Substitutions in a nanobody against an SRPBCC family protein

The target is an SRPBCC family protein from Nostocales cyanobacteria, possibly just one domain of it. The site spans several strands, neighbouring loops and the edge of a helix.

Target sequence: MITKSIIIQNNINIVFKAFANLDNWQSLLDDVLNVEMLYDDGYHQEFLMTMSRPRGVETIRGFCFFSPNSRIEIFQPKPPSGFKTMTDIWTFEESKEGTRVTVERRFELAASSSNTVEPDRSNAAYEEARLKLSAYLSKDLNVFKSNLEAKSYKAVA

Starting nanobody: QVQLVESGGGLVQTGDSLRLSCAASGRISSLVVMGWFRQAPGKERELVAAINVKNGKTYYADFAKGRFTISRDNAKNMLYLRMSSLKPEDTAVYYCAAMVLVPDRGTAVYWDYWGQGTQVTVSS

In silico complex, binder last:
């Protein structure tokens, strides 16, 4: 499991909307070539996201469940290559310094036996994947943070 | 169905420029991404560059940045790769590839269509 937390110096409503808007993922992240919204009612989304990696281009499919200004739950019925499962819980909280964004990501490797979940956490392949996914997540969070803290970004009350 | 046909490969010298072309035909309206891959003997196929055919957003591998340019002519349904400052390590078969998104497939990772490849050889 991966856990990351950052503080973004902006209003929680603005921060939440920025992460919930898949167009931002395409426009801000260099490795996101395309986002296709298949369904969106403001509380549930289904999407396809095409990402570029050094070894190739991948398209993932995800479902988002929103609790506005509080939580995004993401399930990937078709996770990236090499993964059997991948799920996220994104939590948003007001703080004195802005908005705290906490991400919990859980995953299983495709090569893992389904009856050996606990050994996967201590496996060298699992730890390598955890470090890579953690680095990608930190990069993405920092790009959004920089964008949301730029002088041109204004709070919406 | 989509057909992809590459052309423009050949033998060149270190420092030369070369432009590869890819003609796309068939049911091309569903294409989302097109790109160029290359494969040197004994190596894995690797992405060189990609372009979103609808909005023009591009991606380049690190080795291609500053030397290679991907572009598309929408009217002719042509994909181009302009390669400059060529090096012997750029010697490979170059493949044109295209991807569609089909919502009902739950597709993760496909380059659904591939050309037959064109050889680029860069002599020292």
């Amino acid at each position: 499991m991966i856990t990351k937390s950052i503080i973004i110096q902006n209003n929680i409503n603005i921060v939440f909307k920025a992460f919930a808007n898949l167009d931002n993922w395409q426009s801000l992240l260099d490795d996101v070539l395309n986002v296709e919204m298949l369904y969106d009612d403001g509380y549930h989304q289904e999407f396809l996201m095409t990402m570029s990696r050094p070894r190739g281009v991948e398209t993932i499919r995800g479902f988002c469940f929103f609790s506005p200004n509080s939580r995004i739950e993401i399930f990937q019925p078709k996770p990236p290559s090499g993964f059997k499962t991948m799920t996220d819980i994104w939590t948003f909280e007001e703080s004195k310094e802005g908005t705290r964004v906490t991400v919990e990501r859980r995953f299983e490797l495709a090569a893992s036996s389904s009856n050996t979940v606990e050994p996967d956490r201590s496996n060298a392949a699992y730890e390598e994947a955890r470090l890579k996914l953690s680095a990608y997540l930190s990069k993405d969070l920092n790009v959004f943070k920089s964008n949301l803290e730029a002088k041109s970004y204004k709070a919406v009350a | 169905q989509v057909q992809l046909v590459e052309s423009g490969g050949g033998l060149v010298q270190t420092g030369d420029s070369l432009r590869l072309s890819c003609a796309a035909s068939g049911r091309i309206s569903s294409l989302v991404v097109m790109g160029w891959f290359r494969q040197a003997p004994g190596k894995e196929r690797e992405l060189v560059a990609a372009i979103n055919v609808k909005n023009g957003k591009t991606y380049y591998a690190d080795f291609a940045k500053g030397r290679f340019t991907i572009s598309r002519d929408n009217a002719k349904n042509m994909l181009y790769l302009r390669m400059s400052s060529l090096k012997p390590e750029d010697t490979a078969v170059y493949y044109c590839a295209a991807m569609v998104l089909v919502p009902d497939r739950g597709t993760a990772v496909y380059w659904d269509y591939w050309g037959q490849g064109t050889q680029v050889t860069v002599s020292s």

All structures and binding changes here are computed, not measured. Numbering is sequential along each chain rather than by an antibody scheme. Residues belong to the nanobody unless marked as the target's. Its binding loops CDR1, CDR2 and CDR3 hold the substituted positions 30–33, 55–59 and 99–111, respectively. Each mutant is built on and compared with the running best, initially the starting nanobody.

The first mutant carries p.Val109Asn and p.Trp111Tyr. Val109 grazes target Val57, Glu58 and Thr59, while Trp111 rests on target Val57. Does it show enhanced affinity?

Prediction: Yes, enhanced, and both substitutions stay. Tyr111 covers target Gly56 and Val57, and framework Leu47 gains a backbone hydrogen bond to target Pro54. The smaller ring may let this loop settle closer, though Asn109 could also contribute.

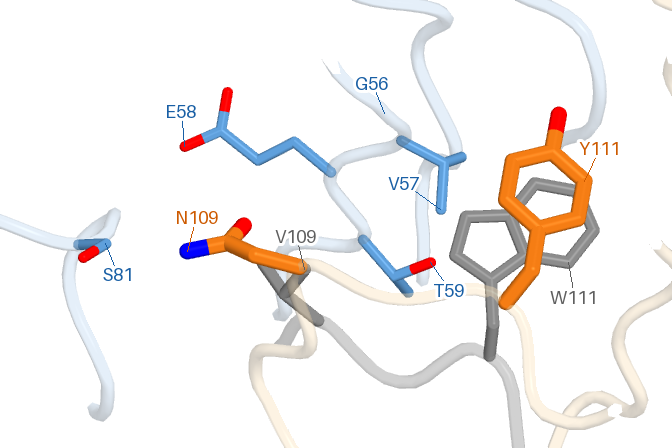
p.Val109Asn and p.Trp111Tyr near target Gly56–Thr59, with old side chains gray, new ones orange and target residues blue. In every panel, a dashed line is a polar contact in that particular model; the description keeps to bonds found in a majority of the models.

Next come p.Thr58Arg, p.Leu101Thr, p.Pro103Ile and p.Tyr110Trp. Leu101 contacts target Glu36 and Leu48, and Pro103 target Leu38 and Leu48; the others barely engage. What happens to the strength of the complex?

Prediction: It weakens. The nanobody shifts, with Thr101 losing target Glu36 and Ile103 losing target Leu48. Poorer coverage of this largely hydrophobic patch may outweigh Trp110's new contacts with target Thr59 and Lys78.

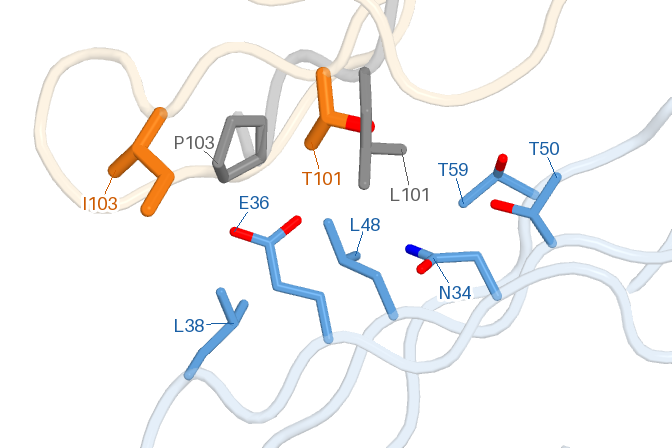
p.Leu101Thr and p.Pro103Ile near target Glu36, Leu38 and Leu48.

Consider p.Asp104Arg, p.Arg105Lys, p.Thr107Val and p.Tyr111Gly. Asp104 has no stable partner, Arg105 brushes target Lys78, Thr107 leans on it, and Tyr111 covers target Gly56 and Val57. Better, worse or tie?

Prediction: Worse. The binder moves, Val107 meets target Arg61, and Gly111 makes no lasting contact. Losing the aromatic ring is a plausible cause.

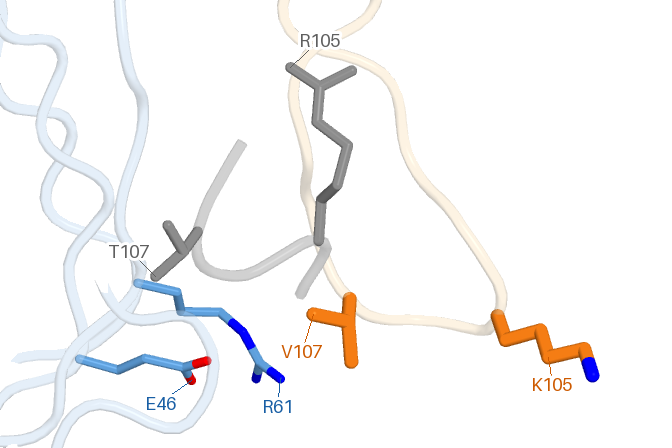
p.Thr107Val and p.Arg105Lys with target Glu46 and Arg61, the old binder overlaid on the new pose.

With p.Gly106Ser and p.Thr107Ser, both original residues lie against target Lys78, the glycine only lightly. Does binding go up, down or stay flat?

Prediction: Down, sharply. No reliable binding arrangement emerges. These small changes may alter the loop's shape, but the contacts do not explain the size of the drop.

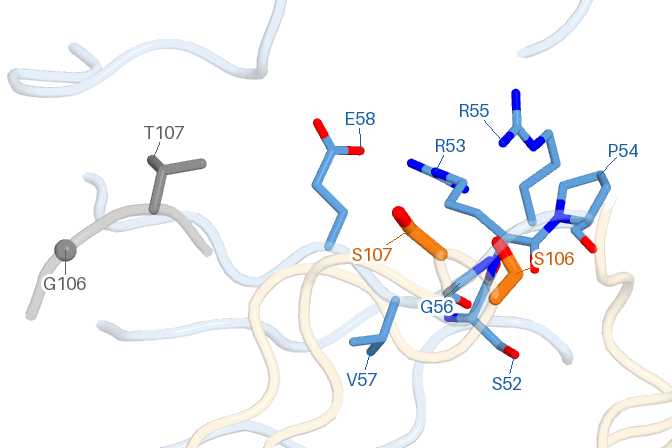
p.Gly106Ser and p.Thr107Ser overlaid on the earlier pose, with target Ser52–Glu58.

Now p.Val33Ile accompanies p.Gly106Ser. Val33 sits on target Leu33, and Gly106 skims target Lys78. Is affinity enhanced?

Prediction: No, greatly diminished, with no dependable placement. Suspicion falls on Ser106, shared with the previous mutant, although it is never tested alone.

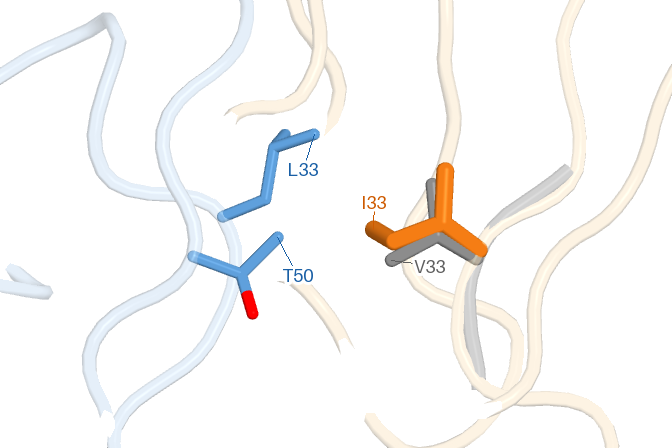
p.Val33Ile overlaid on the earlier pose, near target Leu33 and Thr50.

Take p.Val32Ala and p.Tyr59Phe. Val32 touches target Asn34, and Tyr59 lies against target Asp30, Asp31 and Ser52. What do they do to the complex?

Prediction: They weaken it greatly, leaving its geometry uncertain. Alanine offers less packing surface, and phenylalanine lacks a hydroxyl suited to polar neighbours; either could matter.

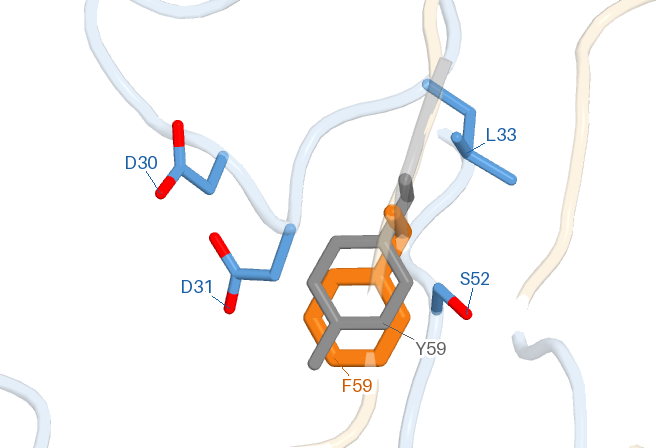
p.Tyr59Phe near target Asp30, Asp31 and Ser52.

Another mutant combines p.Lys57Arg, p.Leu101Ile, p.Arg105Ser and p.Asn109Ser. Lys57 hydrogen-bonds to the backbone of target Gln26, Leu29 and Val32. Leu101 contacts target Glu36 and Leu48, while the others are peripheral. Which tag fits: better, worse or tie?

Prediction: Far worse, without a convincing docked structure. Lysine's compact charged tip may fit among backbone carbonyls where arginine's broad, flat group cannot, though any of the substitutions might contribute.

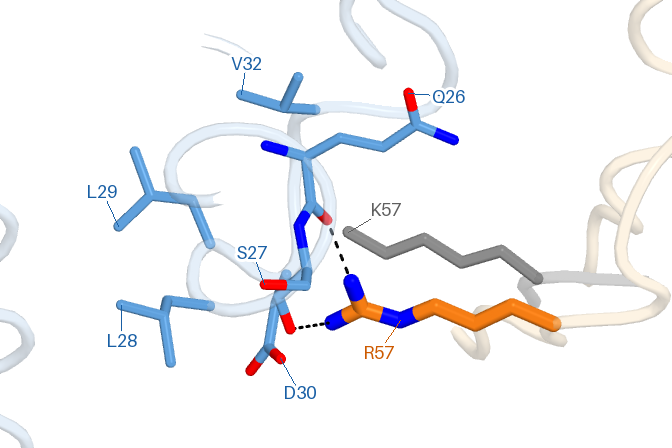
p.Lys57Arg near target Gln26, Leu29 and Val32.

With p.Tyr59Arg and p.Ala108Thr, the outgoing tyrosine contacts target Asp30, Asp31 and Ser52, and the alanine grazes target Thr59. Up, down or flat for binding?

Prediction: Down. Arg59 hydrogen-bonds to target Ser52 and Thr108 reaches target Leu48, but the nanobody repositions and Tyr111 loses target Gly56 and Val57. The local gains apparently cost more elsewhere.

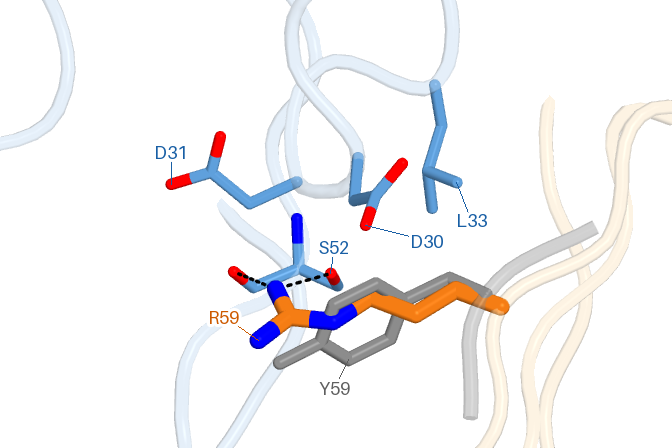
p.Tyr59Arg near target Asp30, Asp31 and Ser52.

Consider p.Thr58Phe, p.Leu101Trp, p.Pro103Arg and p.Tyr110Ile. Leu101 and Pro103 together cover target Glu36, Leu38 and Leu48; Thr58 and Tyr110 make glancing contacts. Does affinity improve?

Prediction: No, it diminishes. Trp101 contacts target Asn34, Leu48 and Thr59, and Arg103 hydrogen-bonds to target Leu38's backbone. However, the binder shifts and Leu47, Tyr59 and Met99 each lose a partner, suggesting that the new side chains fit the original arrangement poorly.

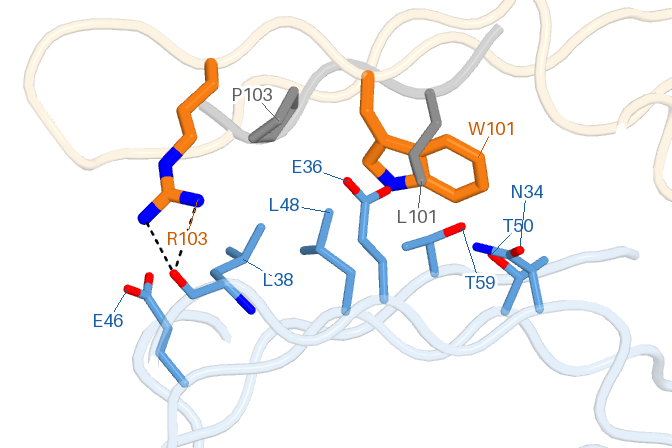
p.Leu101Trp and p.Pro103Arg near target Asn34, Leu38 and Leu48.

Next are p.Val33Ile and p.Thr107Tyr, whose original residues rest on target Leu33 and Lys78, respectively. How does the strength of the complex change?

Prediction: It strengthens, and both substitutions are kept. Ile33 retains target Leu33. Tyr107 packs against target Lys78 and adds a backbone hydrogen bond to target Thr59. A ring against lysine's hydrocarbon stem may steady CDR3, though the credit cannot be divided. Ile33 is evidently acceptable here, deepening the suspicion of Ser106.

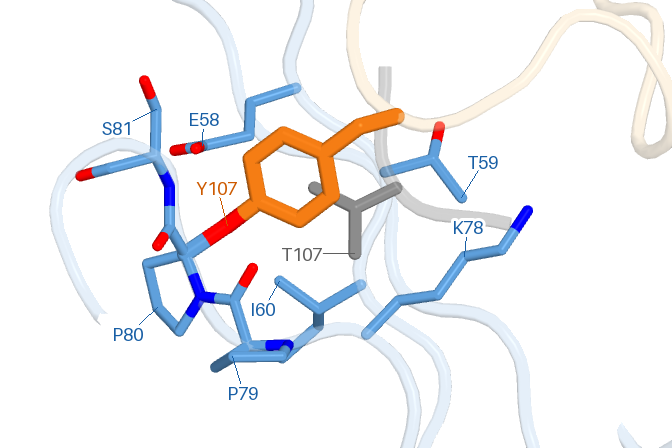
p.Thr107Tyr near target Thr59 and Lys78–Ser81.

Now come p.Asn55Ala, p.Gly106Thr, p.Tyr107Phe and p.Asn109Gln. Asn55 hydrogen-bonds to target Gln26 and Leu33. Tyr107 and Asn109 form backbone bonds with target Thr59 and Val57, and Gly106 brushes target Lys78. Better, worse or tie?

Prediction: Far worse, with no trustworthy pose. Alanine cannot make asparagine's side-chain bonds, and the CDR3 changes may disturb backbone pairing.

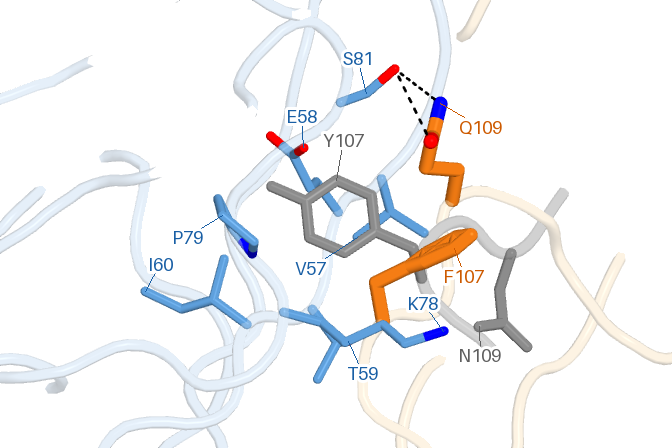
p.Tyr107Phe and p.Asn109Gln near target Val57, Thr59 and Lys78.

In the p.Ile33Phe and p.Tyr110Trp mutant, the replaced residues contact target Leu33 and Arg55, respectively. Is binding up, down or flat?

Prediction: Down, steeply, and the binder's position is unresolved. Both side chains grow, so crowding is plausible.

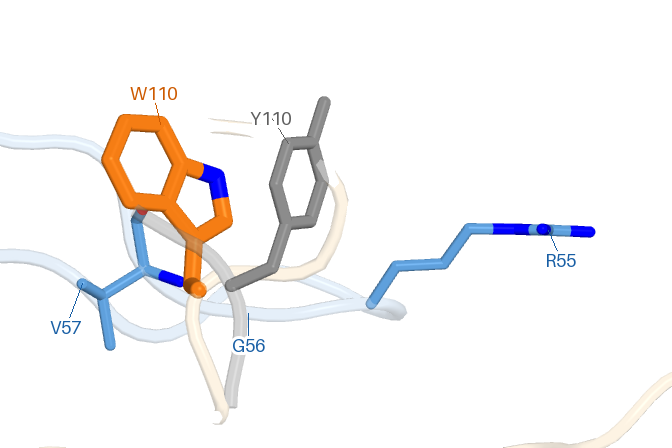
p.Tyr110Trp overlaid on the earlier pose, near target Arg55–Val57.

Take p.Pro103Tyr and p.Tyr107Asn. Pro103 sits on target Leu48, while Tyr107 engages target Thr59 and Lys78. Does this enhance affinity?

Prediction: No, it is much diminished, and no clear complex forms in the model. Losing proline's rigidity or tyrosine's broad surface could unsettle CDR3.

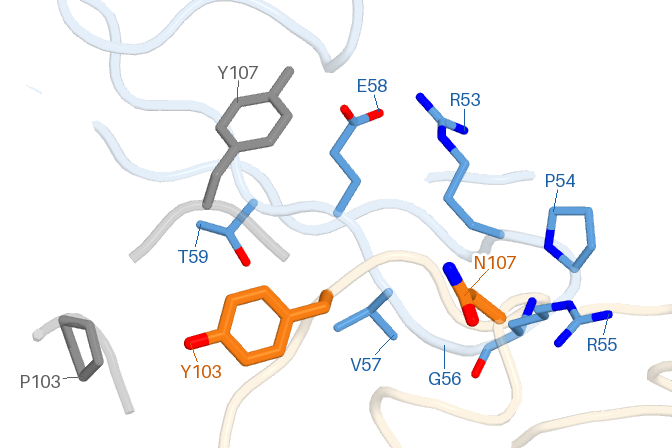
p.Pro103Tyr and p.Tyr107Asn overlaid on the earlier pose, with target Arg53–Thr59.

Consider p.Ser30Gly, p.Met99Leu, p.Val102Asn and p.Tyr110Gln. Met99 contacts target Val57 and Tyr110 target Arg55; the others have no steady partner. What do they do to the complex?

Prediction: They strengthen it, and all four carry forward. Leu99 keeps target Val57, Gln110 merely grazes it, and Gly30 and Asn102 stay clear. Framework Glu44 now meets target Arg55, and Val32 regains target Asn34. Removing the ring at 110 may make room for the charge pair, but no substitution is isolated.

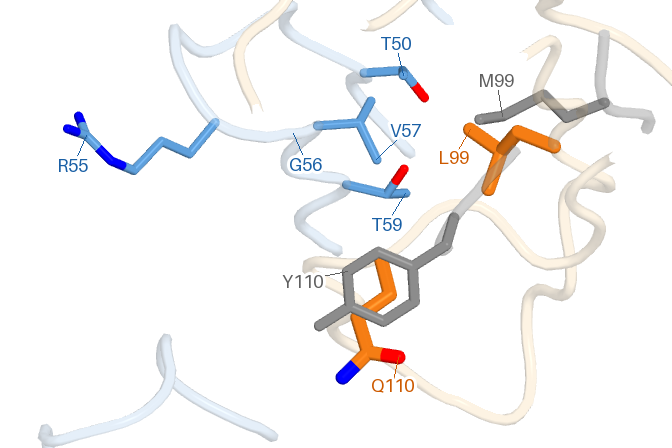
p.Met99Leu and p.Tyr110Gln near target Arg55 and Val57.

Next are p.Lys57Arg, p.Leu99Ser, p.Gly106Gln and p.Ala108Arg. Lys57 bonds to the backbone of target Gln26, Leu29 and Val32, and Leu99 touches target Val57. Gly106 and Ala108 pair backbone to backbone with target Arg61 and Thr59. Better, worse or tie?

Prediction: Far worse, lacking a reliable placement. Several anchors change together, so the case against Arg57 remains circumstantial.

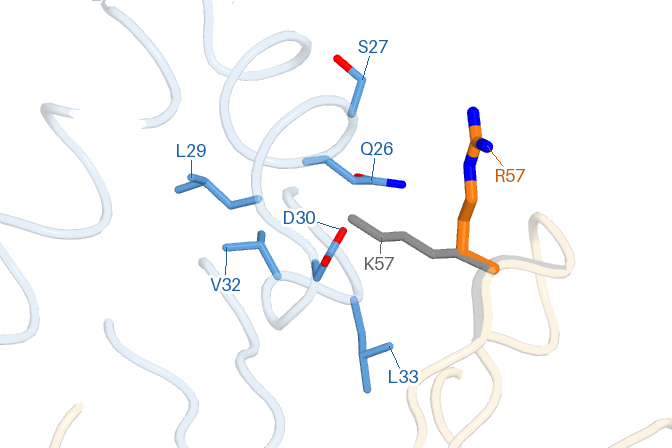
p.Lys57Arg overlaid on the earlier pose, near target Gln26, Leu29 and Val32.

Another mutant carries p.Ile33Val, p.Leu99Gly, p.Leu101Phe and p.Gly106Ile. The original residues meet target Leu33, Val57, Leu48 and Arg61, respectively. Does binding go up, down or stay flat?

Prediction: Down, heavily, with no settled arrangement. Glycine may leave a gap at 99, while the bulkier residues may crowd CDR3.

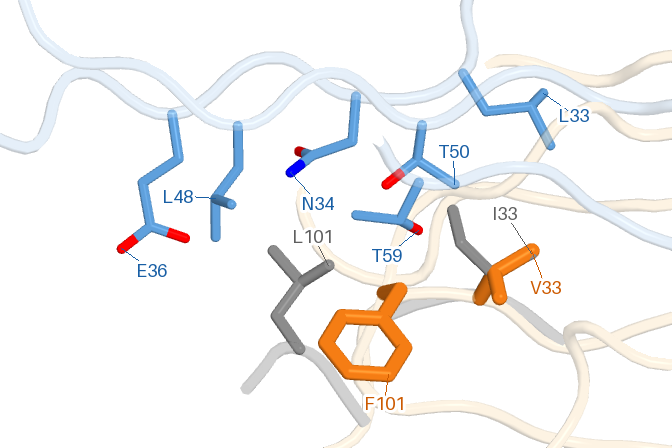
p.Leu101Phe and p.Ile33Val overlaid on the earlier pose, near target Leu33 and Leu48.

Take p.Asn55Leu and p.Gly106Asp. Asn55 now only brushes target Gln26 and Leu33, and Gly106 bonds to target Arg61's backbone. Is affinity enhanced?

Prediction: No, comparable, so the running best stands. Leu55 skims target Gln26. Asp106 keeps the backbone bond and adds a salt bridge to target Arg61. Glycine is therefore not obligatory here; the charge pairing may offset the cost of a side chain.

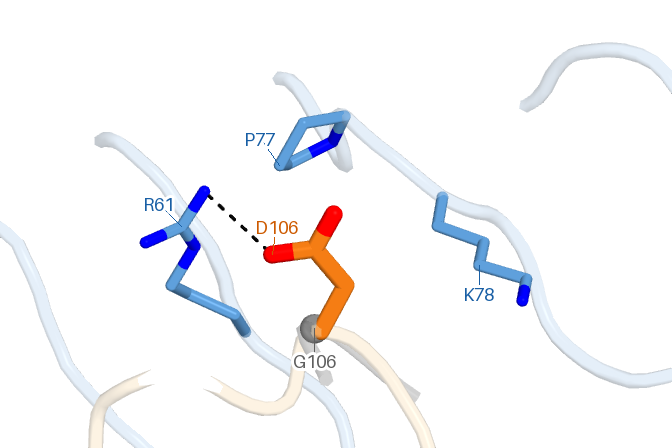
p.Gly106Asp near target Arg61 and Lys78.

Consider p.Asn109Asp and p.Tyr111Phe. Asn109 lightly touches target Val57, Glu58 and Ser81, and Tyr111 covers target Gly56 and Val57. What happens to the strength of the complex?

Prediction: It weakens. Asp109 sits close to target Glu58, where like charges probably repel, and Phe111 loses target Gly56.

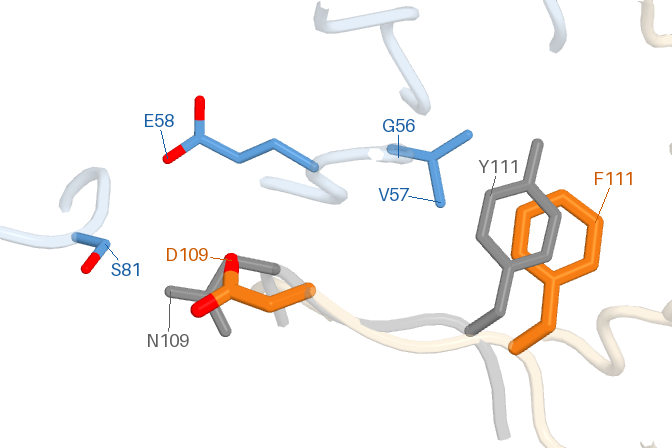
p.Asn109Asp and p.Tyr111Phe near target Gly56–Glu58.

The overall best carries p.Ser30Gly, p.Val33Ile, p.Met99Leu, p.Val102Asn, p.Thr107Tyr, p.Val109Asn, p.Tyr110Gln and p.Trp111Tyr. It is predicted to bind far better than the starting nanobody, with a confidently modelled interface.

Final nanobody: QVQLVESGGGLVQTGDSLRLSCAASGRISGLVIMGWFRQAPGKERELVAAINVKNGKTYYADFAKGRFTISRDNAKNMLYLRMSSLKPEDTAVYYCAALVLNPDRGYANQYDYWGQGTQVTVSS

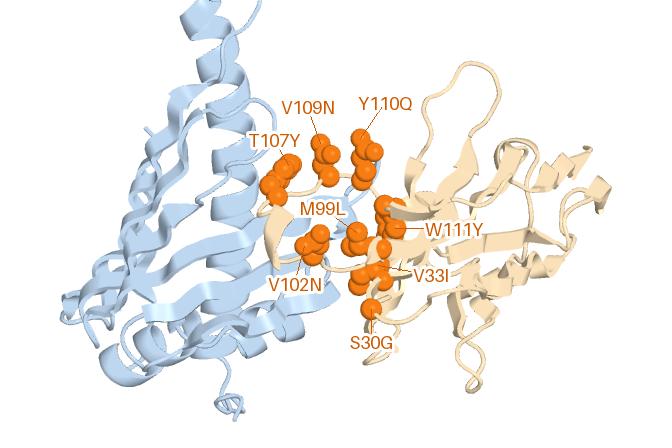
The final complex, with the target pale blue, the binder pale orange and changed side chains as orange spheres.

The predictions favor polar anchors in CDR2: Lys57 against the backbone of target Gln26, Leu29 and Val32, Asn52 bonded to target Leu33 and Asn34, and Tyr59 beside target Asp30, Asp31 and Ser52. They favor moderate hydrophobic side chains nearby: Val32 on target Asn34, Ile33 on target Leu33, Leu99 on target Val57, and Leu101 and Pro103 on target Leu48.

In CDR3, they favor Gly106 and Ala108 pairing with the backbone of target Arg61 and Thr59. Tyr107 hydrogen-bonds to target Glu58 and lies against target Ile60 and Lys78–Ser81, while Tyr111 covers target Gly56 and Val57. The framework contributes too, through Phe37, Leu47 and an acidic Glu44 that forms a salt bridge with target Arg55.

Since substitutions always come in groups, the cautions are inferences. The predictions favor avoiding arginine at 57, aromatic bulk at 33, 101 and 110, negative charge at 109, loss of the tyrosines at 59, 107 and 111, and the uncharged replacements tried for Gly106.